# Minibinder mutations against a FAS1-like dehydratase domain

The target is a FAS1-like dehydratase domain-containing protein from Actinomycetes.

Target sequence: MHMVKFPIEWGKVREYATATGAGRPAYLDNPASVIPPTFLATVVYWKAIGNTVRSAEVAEACATAGVPFDITSLLSLEQEYVFHGPPPRAGDTLLTSERLHDVRIKHGRNGPMVIVRFVVSFCGDDDKVRAECWYTSAYVQKGKS

Starting binder sequence: MITLLLILFDKGEKVRVIVYVDGKKVAEFDTEIKNPSDVEVEADFENAKIFILKIRPLSEYDD

Predicted starting complex, target first:
Amino acid sequence: MHMVKFPIEWGKVREYATATGAGRPAYLDNPASVIPPTFLATVVYWKAIGNTVRSAEVAEACATAGVPFDITSLLSLEQEYVFHGPPPRAGDTLLTSERLHDVRIKHGRNGPMVIVRFVVSFCGDDDKVRAECWYTSAYVQKGKS
Amino acid sequence: MITLLLILFDKGEKVRVIVYVDGKKVAEFDTEIKNPSDVEVEADFENAKIFILKIRPLSEYDD
């Protein structure tokens, strides 16, 4: 199990809010601001996260389904954010871990798809899960519309 | 009032946003991804015992 520190820096919260047009005083002027709920999605930009979609289990499913195992073609589908108890705030540091939830082959109108569902859990220093980011992604057949 | 910042979706993509607070659905609406994507929702995020935000495309993947 890989646990990666995720510090919630107020400067990053402010940059996130400004870059997306949500520059409200609650984010810009409060060093202990509650995060925007989707701020946790920024964890996907860390290189240590995303290993489940590159795992051997996923590669095997792609081979079975006859779809390319090509990370550059991976589609981002569903996102689900779950918060347990008080939401994280700027100034918090959380510990993150990623796990593969399931892999399935789906046969759609445009051919087979490999659907990958994984979760990044965010824990406090008490080892309790504060938040979870659930992602559904897909590998698809290339060259067909 | 909370602001939803809809990242990881392509500009122009249509999505459904669903919000639950303490097991009760408090919002469900469709929207189109903009850049920047500043969508506001009336929901008590700070005091929730459990807060769930679901964002899914309205494409053919929809289960």

Every structure and outcome here is predicted, and none is measured.

## Design 1: P36->V + F51->L

How would binding shift if the starting binder took on P36->V + F51->L?

Result: It would likely weaken, so the start remains the running best. Binder strand residue 51 keeps its backbone hydrogen bond to target F83 but leaves target P37, while loop residue 36 loosens against target T20. Either loss of packing could be responsible.

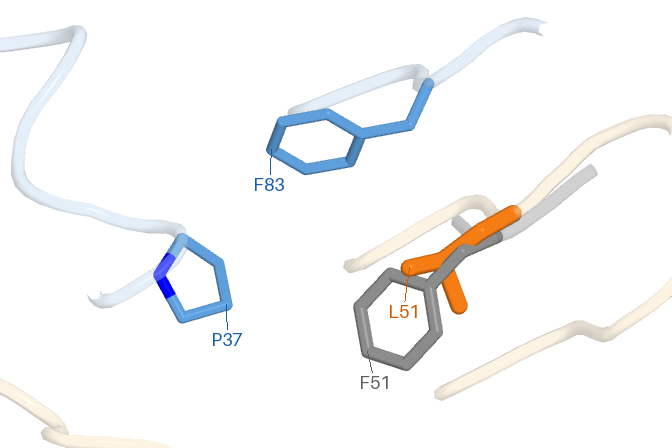
Binder F51->L near target P37 and F83, with the old side chain gray, the new one orange and target residues blue. Each close-up shows one of several predicted models, with close polar atoms joined by dashes; the text counts only contacts that most of the models share.

## Design 2: I2->L + K49->F

Claim: the I2->L + K49->F variant and the running best bind about equally. True or false?

Result: True, as predicted, and neither mutation is kept. Binder strand residue 2 still rests on target P37. Loop residue 49 bonds to target G85 through its backbone, which may explain why its side chain can change.

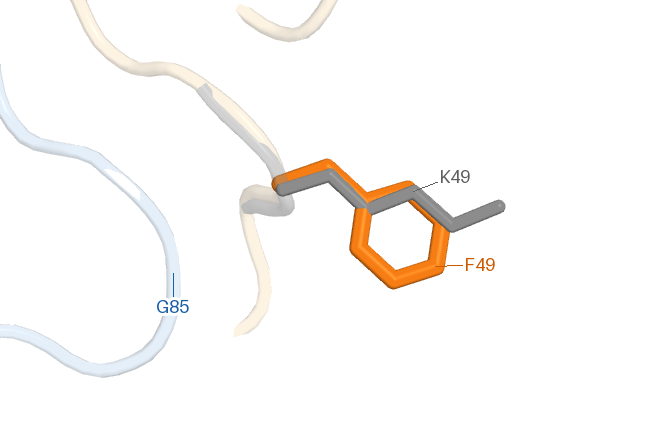
Binder K49->F beside target G85.

## Design 3: I52->Q + L53->I

Is I52->Q + L53->I a gain-of-affinity change?

Result: No, predicted affinity is about unchanged, and the pair is dropped. Binder residue 52 keeps target V82 but loses E80. Its strand neighbor 53 adds contact with target P37 and preserves its backbone pairing with Y81.

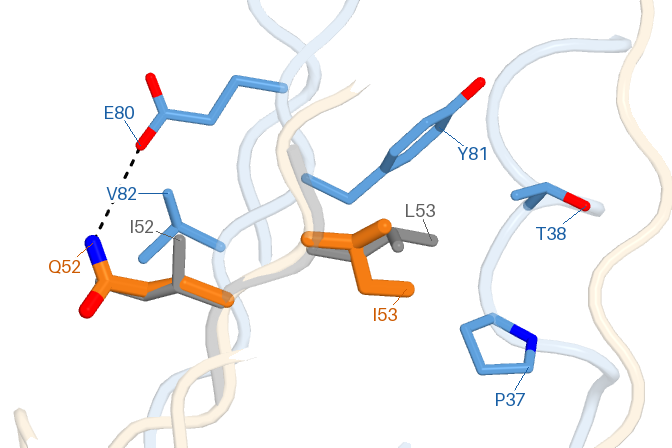
Binder I52->Q + L53->I with target P37, E80, Y81 and V82.

## Design 4: L5->P + A27->K

For L5->P + A27->K, what is the direction of any change in binding?

Result: No directional change is predicted, so the running best stands. Proline at binder strand position 5 still fits against target Y16, T20 and P36, although the backbone hydrogen bond to Y16 disappears. Binder residue 27 makes no lasting target contact in either form.

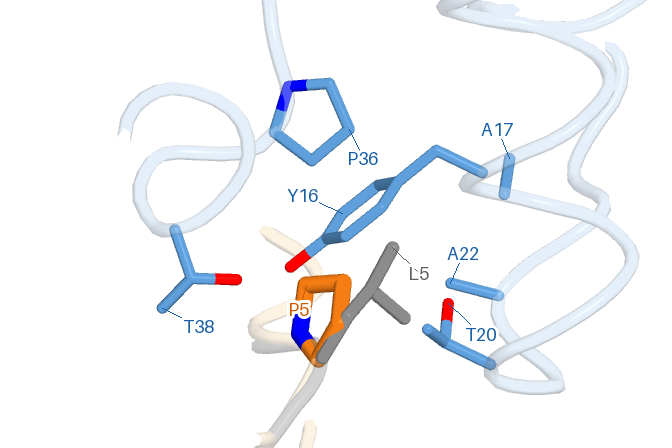
Binder L5->P among target Y16, T20, P36 and T38.

## Design 5: L53->Y + P57->L

Is the L53->Y + P57->L variant a stronger binder?

Result: No, it is predicted to be far weaker and is discarded. Both positions lie in the binder strand that pairs with the target, where they contact target Y81, L77 and E78. Tyrosine may be too bulky beside Y81, but the variant cannot be placed reliably enough to tell.

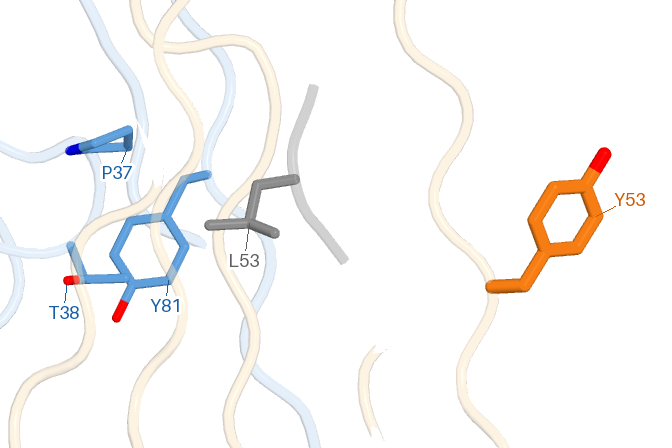
Binder L53->Y laid onto the earlier pose, with target P37, T38 and Y81.

## Design 6: L8->G + P57->L

Is L8->G + P57->L likely to strengthen binding?

Result: Yes, likely, and this becomes the running best. Binder L57 gains a backbone hydrogen bond to target L77, plausibly because leucine has the amide hydrogen that proline lacks. In the binder loop, G8 gives up leucine's packing against target V44, Q79 and Y135. The two contributions cannot be separated here.

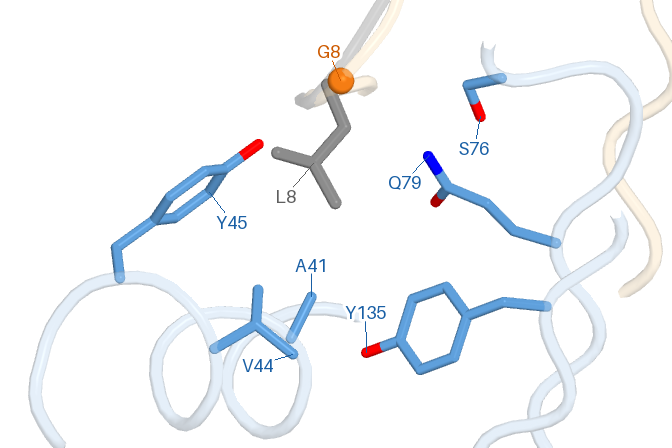
Binder L8->G near target V44, S76, Q79 and Y135.

## Design 7: L5->P

How would binding shift if the running best took on L5->P?

Result: It would probably strengthen, and P5 is carried forward. Its ring adds target A22 and P36 to the contacts with Y16 and T20, while binder T3 gains a backbone hydrogen bond to target Y27. Rigid proline may seat this strand more snugly. It brings no gain alongside A27->K in the starting binder, so context seems to matter.

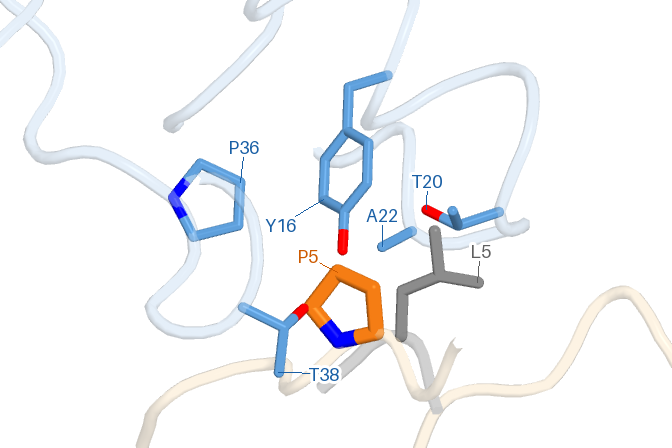
Binder L5->P with target Y16, T20, A22, P36 and T38.

## Design 8: F9->G + E60->R

Claim: the F9->G + E60->R variant and the running best bind about equally. True or false?

Result: False; it is predicted to bind worse and is set aside. Binder loop residue 9 loses its packing against target S76 and Q79, and binder I7 loses its hydrogen bond to Q79. These losses may outweigh the new bond from binder R60 to the backbone of target S76.

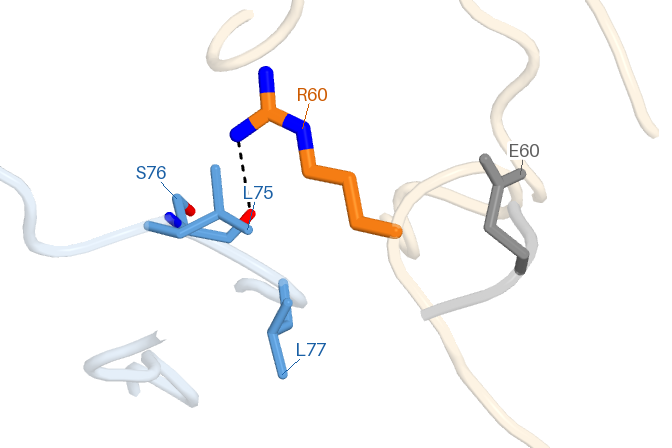
Binder E60->R near target L75, S76 and L77, with the old binder laid onto the new pose.

## Design 9: G8->T + I55->S

Is G8->T + I55->S a gain-of-affinity change?

Result: No, it sharply reduces predicted affinity and is dropped. Binder T8 gains a hydrogen bond to target Q79, but strand residue 55 loses its backbone pairing with Q79 and the binder shifts. Serine favors strands less than isoleucine does, which may unsettle the pairing.

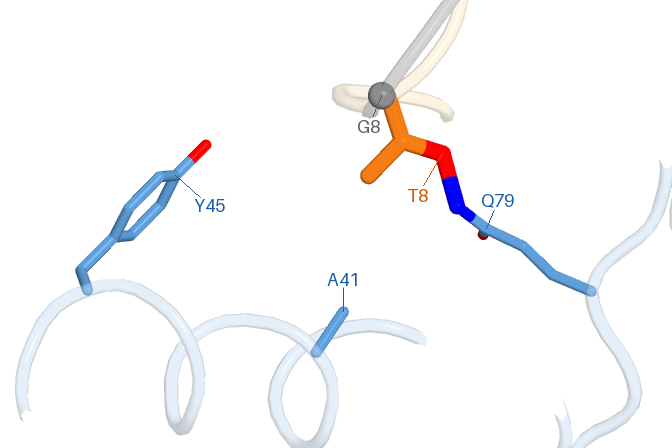
Binder G8->T near target A41, Y45 and Q79.

## Design 10: I7->L + E60->D

For I7->L + E60->D, which way, if any, does binding move?

Result: Downward: modelled binding deteriorates, and neither mutation stays. Binder loop residue 7 retains target Y16 and Y45 but loses A41, perhaps because leucine branches differently. Binder residue 60 only grazes the target before and after.

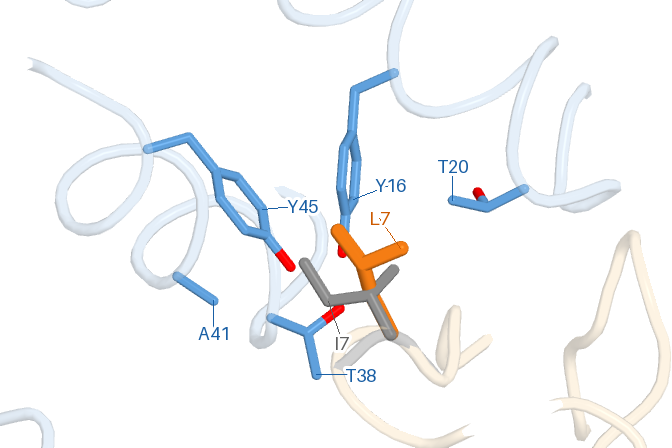
Binder I7->L among target Y16, A41 and Y45.

## Design 11: G8->T

Is the G8->T variant a stronger binder?

Result: No, it is expected to be weaker, so glycine stays. Binder T8 forms a hydrogen bond to target Q79, which glycine only brushes, but binder I7 loses its own backbone bond to Q79. The new interaction seems to displace a more useful one.

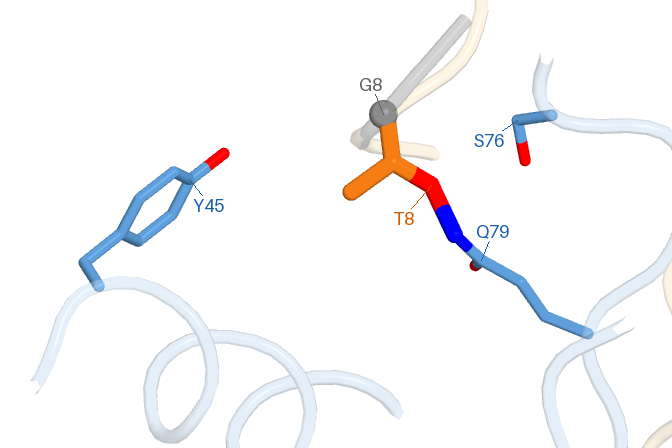
Binder G8->T with target Y45, S76 and Q79.

## Design 12: F51->Y + I52->V

Is F51->Y + I52->V likely to strengthen binding?

Result: No, it is probably neutral, and the running best holds. Binder Y51 loses target P37 but still pairs with and leans on F83, while binder V52 keeps target E80 and V82. Similar side chains appear to preserve most of this strand's fit.

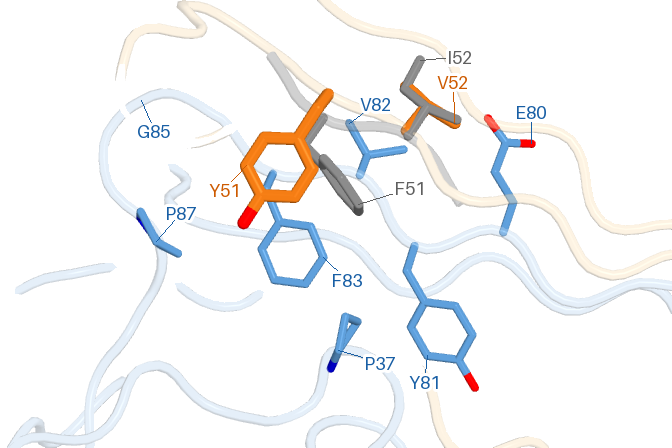
Binder F51->Y + I52->V with target P37, E80, V82 and F83.

## Design 13: P5->V + F45->H

How would binding shift if the binder took on P5->V + F45->H?

Result: It would likely weaken, so both are dropped. Binder residue 5 loses target A22 and P36, and the smaller, more polar histidine at loop position 45 loses target V34 and P37. Reduced nonpolar packing at either site could explain the decline.

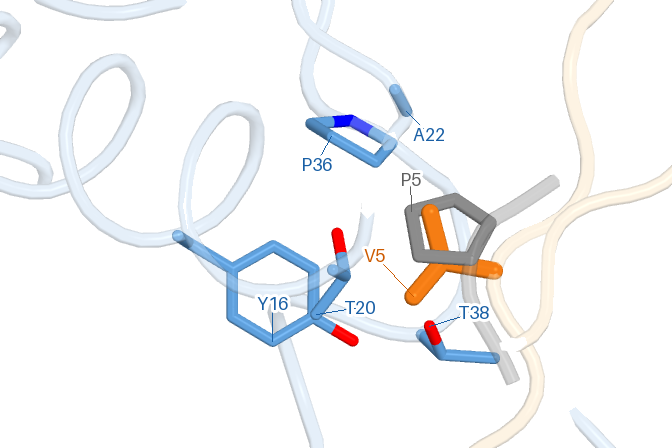
Binder P5->V near target Y16, T20, A22 and P36.

## Design 14: I2->K + D38->E

Claim: the I2->K + D38->E variant and the running best bind about equally. True or false?

Result: True in the prediction, and the pair is not kept. Binder residue 2 leaves target P37, and strand residue 38 loses its salt bridge to target R24. Binder M1 and T3 may compensate, by packing against P37 and hydrogen bonding to R24 respectively.

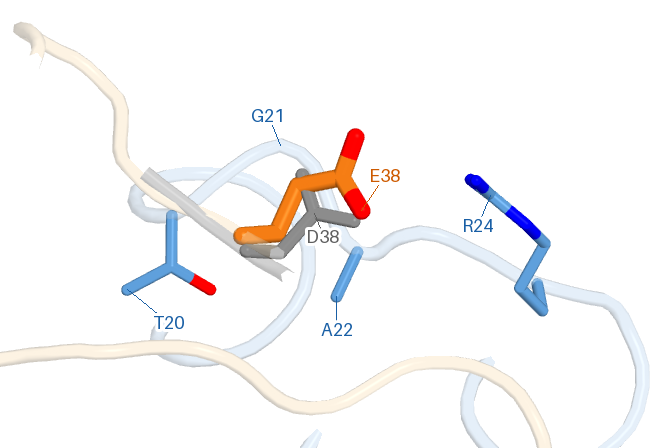
Binder D38->E beside target G21, A22 and R24.

## Design 15: G8->Y

Is G8->Y a gain-of-affinity substitution?

Result: No, it reduces computed affinity, and G8 remains. The binder's tyrosine packs against target A41, V44 and Y45 and hydrogen bonds to the A41 backbone. These added contacts do not explain the loss; the loop may need glycine's small size or backbone freedom.

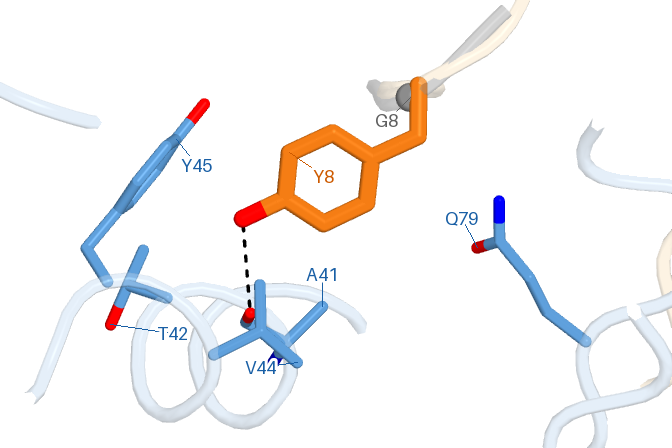
Binder G8->Y with target A41, V44, Y45 and Q79.

## Design 16: L4->I + D62->N

For L4->I + D62->N, what is the direction of any change in binding?

Result: Upward: predicted binding improves greatly, giving a new running best. Binder strand residue 4 touches target P37 either way. Binder loop residue 62, previously just skimming target K106, now packs against target L77 and hydrogen bonds to its backbone. Asparagine's side chain can donate a hydrogen bond where aspartate's cannot, a plausible advantage, though neither mutation is tested alone.

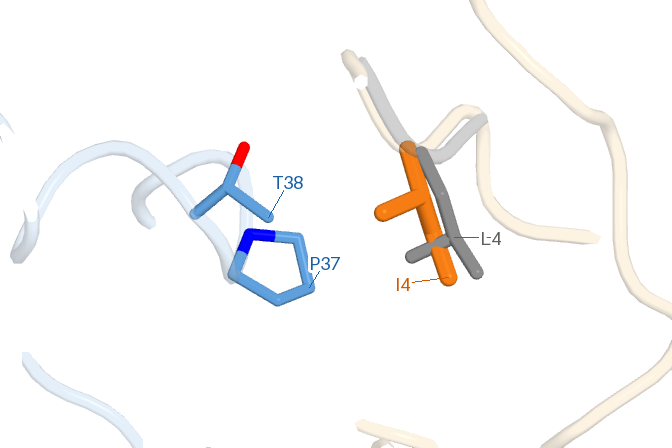
Binder L4->I beside target P37 and T38.

## Design 17: S37->T + I55->D

Is the S37->T + I55->D variant a stronger binder?

Result: No, it is predicted to be much weaker and is discarded. Binder loop residue 37 stays in light contact with target T20, but residue 55 loses its backbone pairing with target Q79 and the binder shifts. Like serine, aspartate may support this strand poorly.

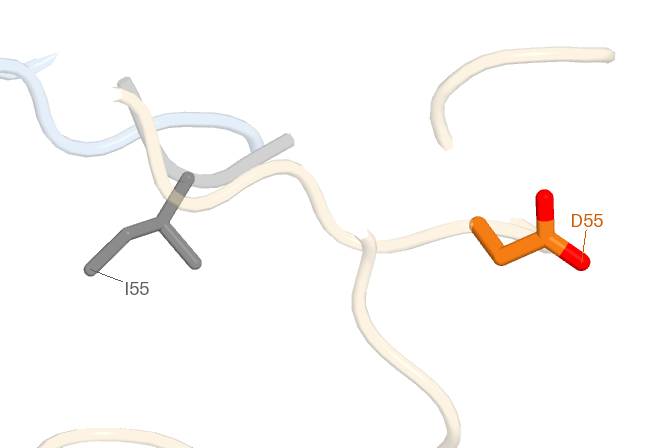
Binder I55->D, with the old binder laid onto the new pose.

## The overall best design

The best design carries L4->I + L5->P + L8->G + P57->L + D62->N and is predicted to bind far better than the start.

Final sequence: MITIPLIGFDKGEKVRVIVYVDGKKVAEFDTEIKNPSDVEVEADFENAKIFILKIRLLSEYND

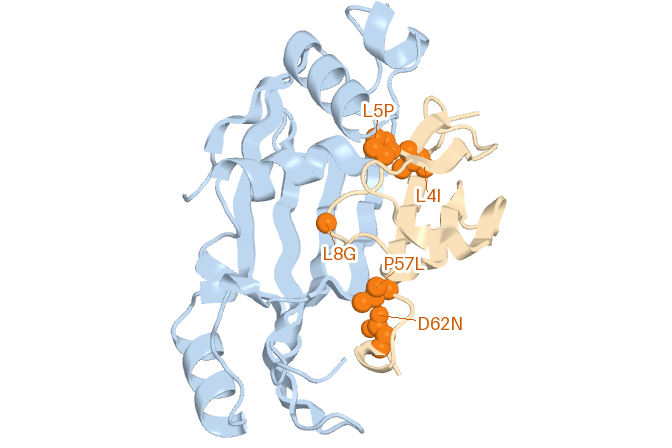
The final complex, with the target pale blue, the binder pale orange and side chains that differ from the start as orange spheres.

## What this target wants

The predictions favor a binder strand whose residues 51, 53, 55 and 57 pair through their backbones with target F83, Y81, Q79 and L77. They support an aromatic residue at binder position 51, leucine or isoleucine at 53, isoleucine at 55 and leucine at 57, with N62 also reaching target L77.

Elsewhere they favor binder I4, P5 and F45 around target P36 and P37, binder I7 against target Y16, A41 and Y45, and binder F9 against target S76 and Q79. Glycine is preferred at binder position 8, while positions 2, 49 and 52 appear tolerant.

The predictions argue against threonine or tyrosine at binder position 8, despite their extra contacts. They also disfavor serine or aspartate at 55 and tyrosine at 53, though these warnings, like most preferences beyond P5 and G8, rest on paired mutations.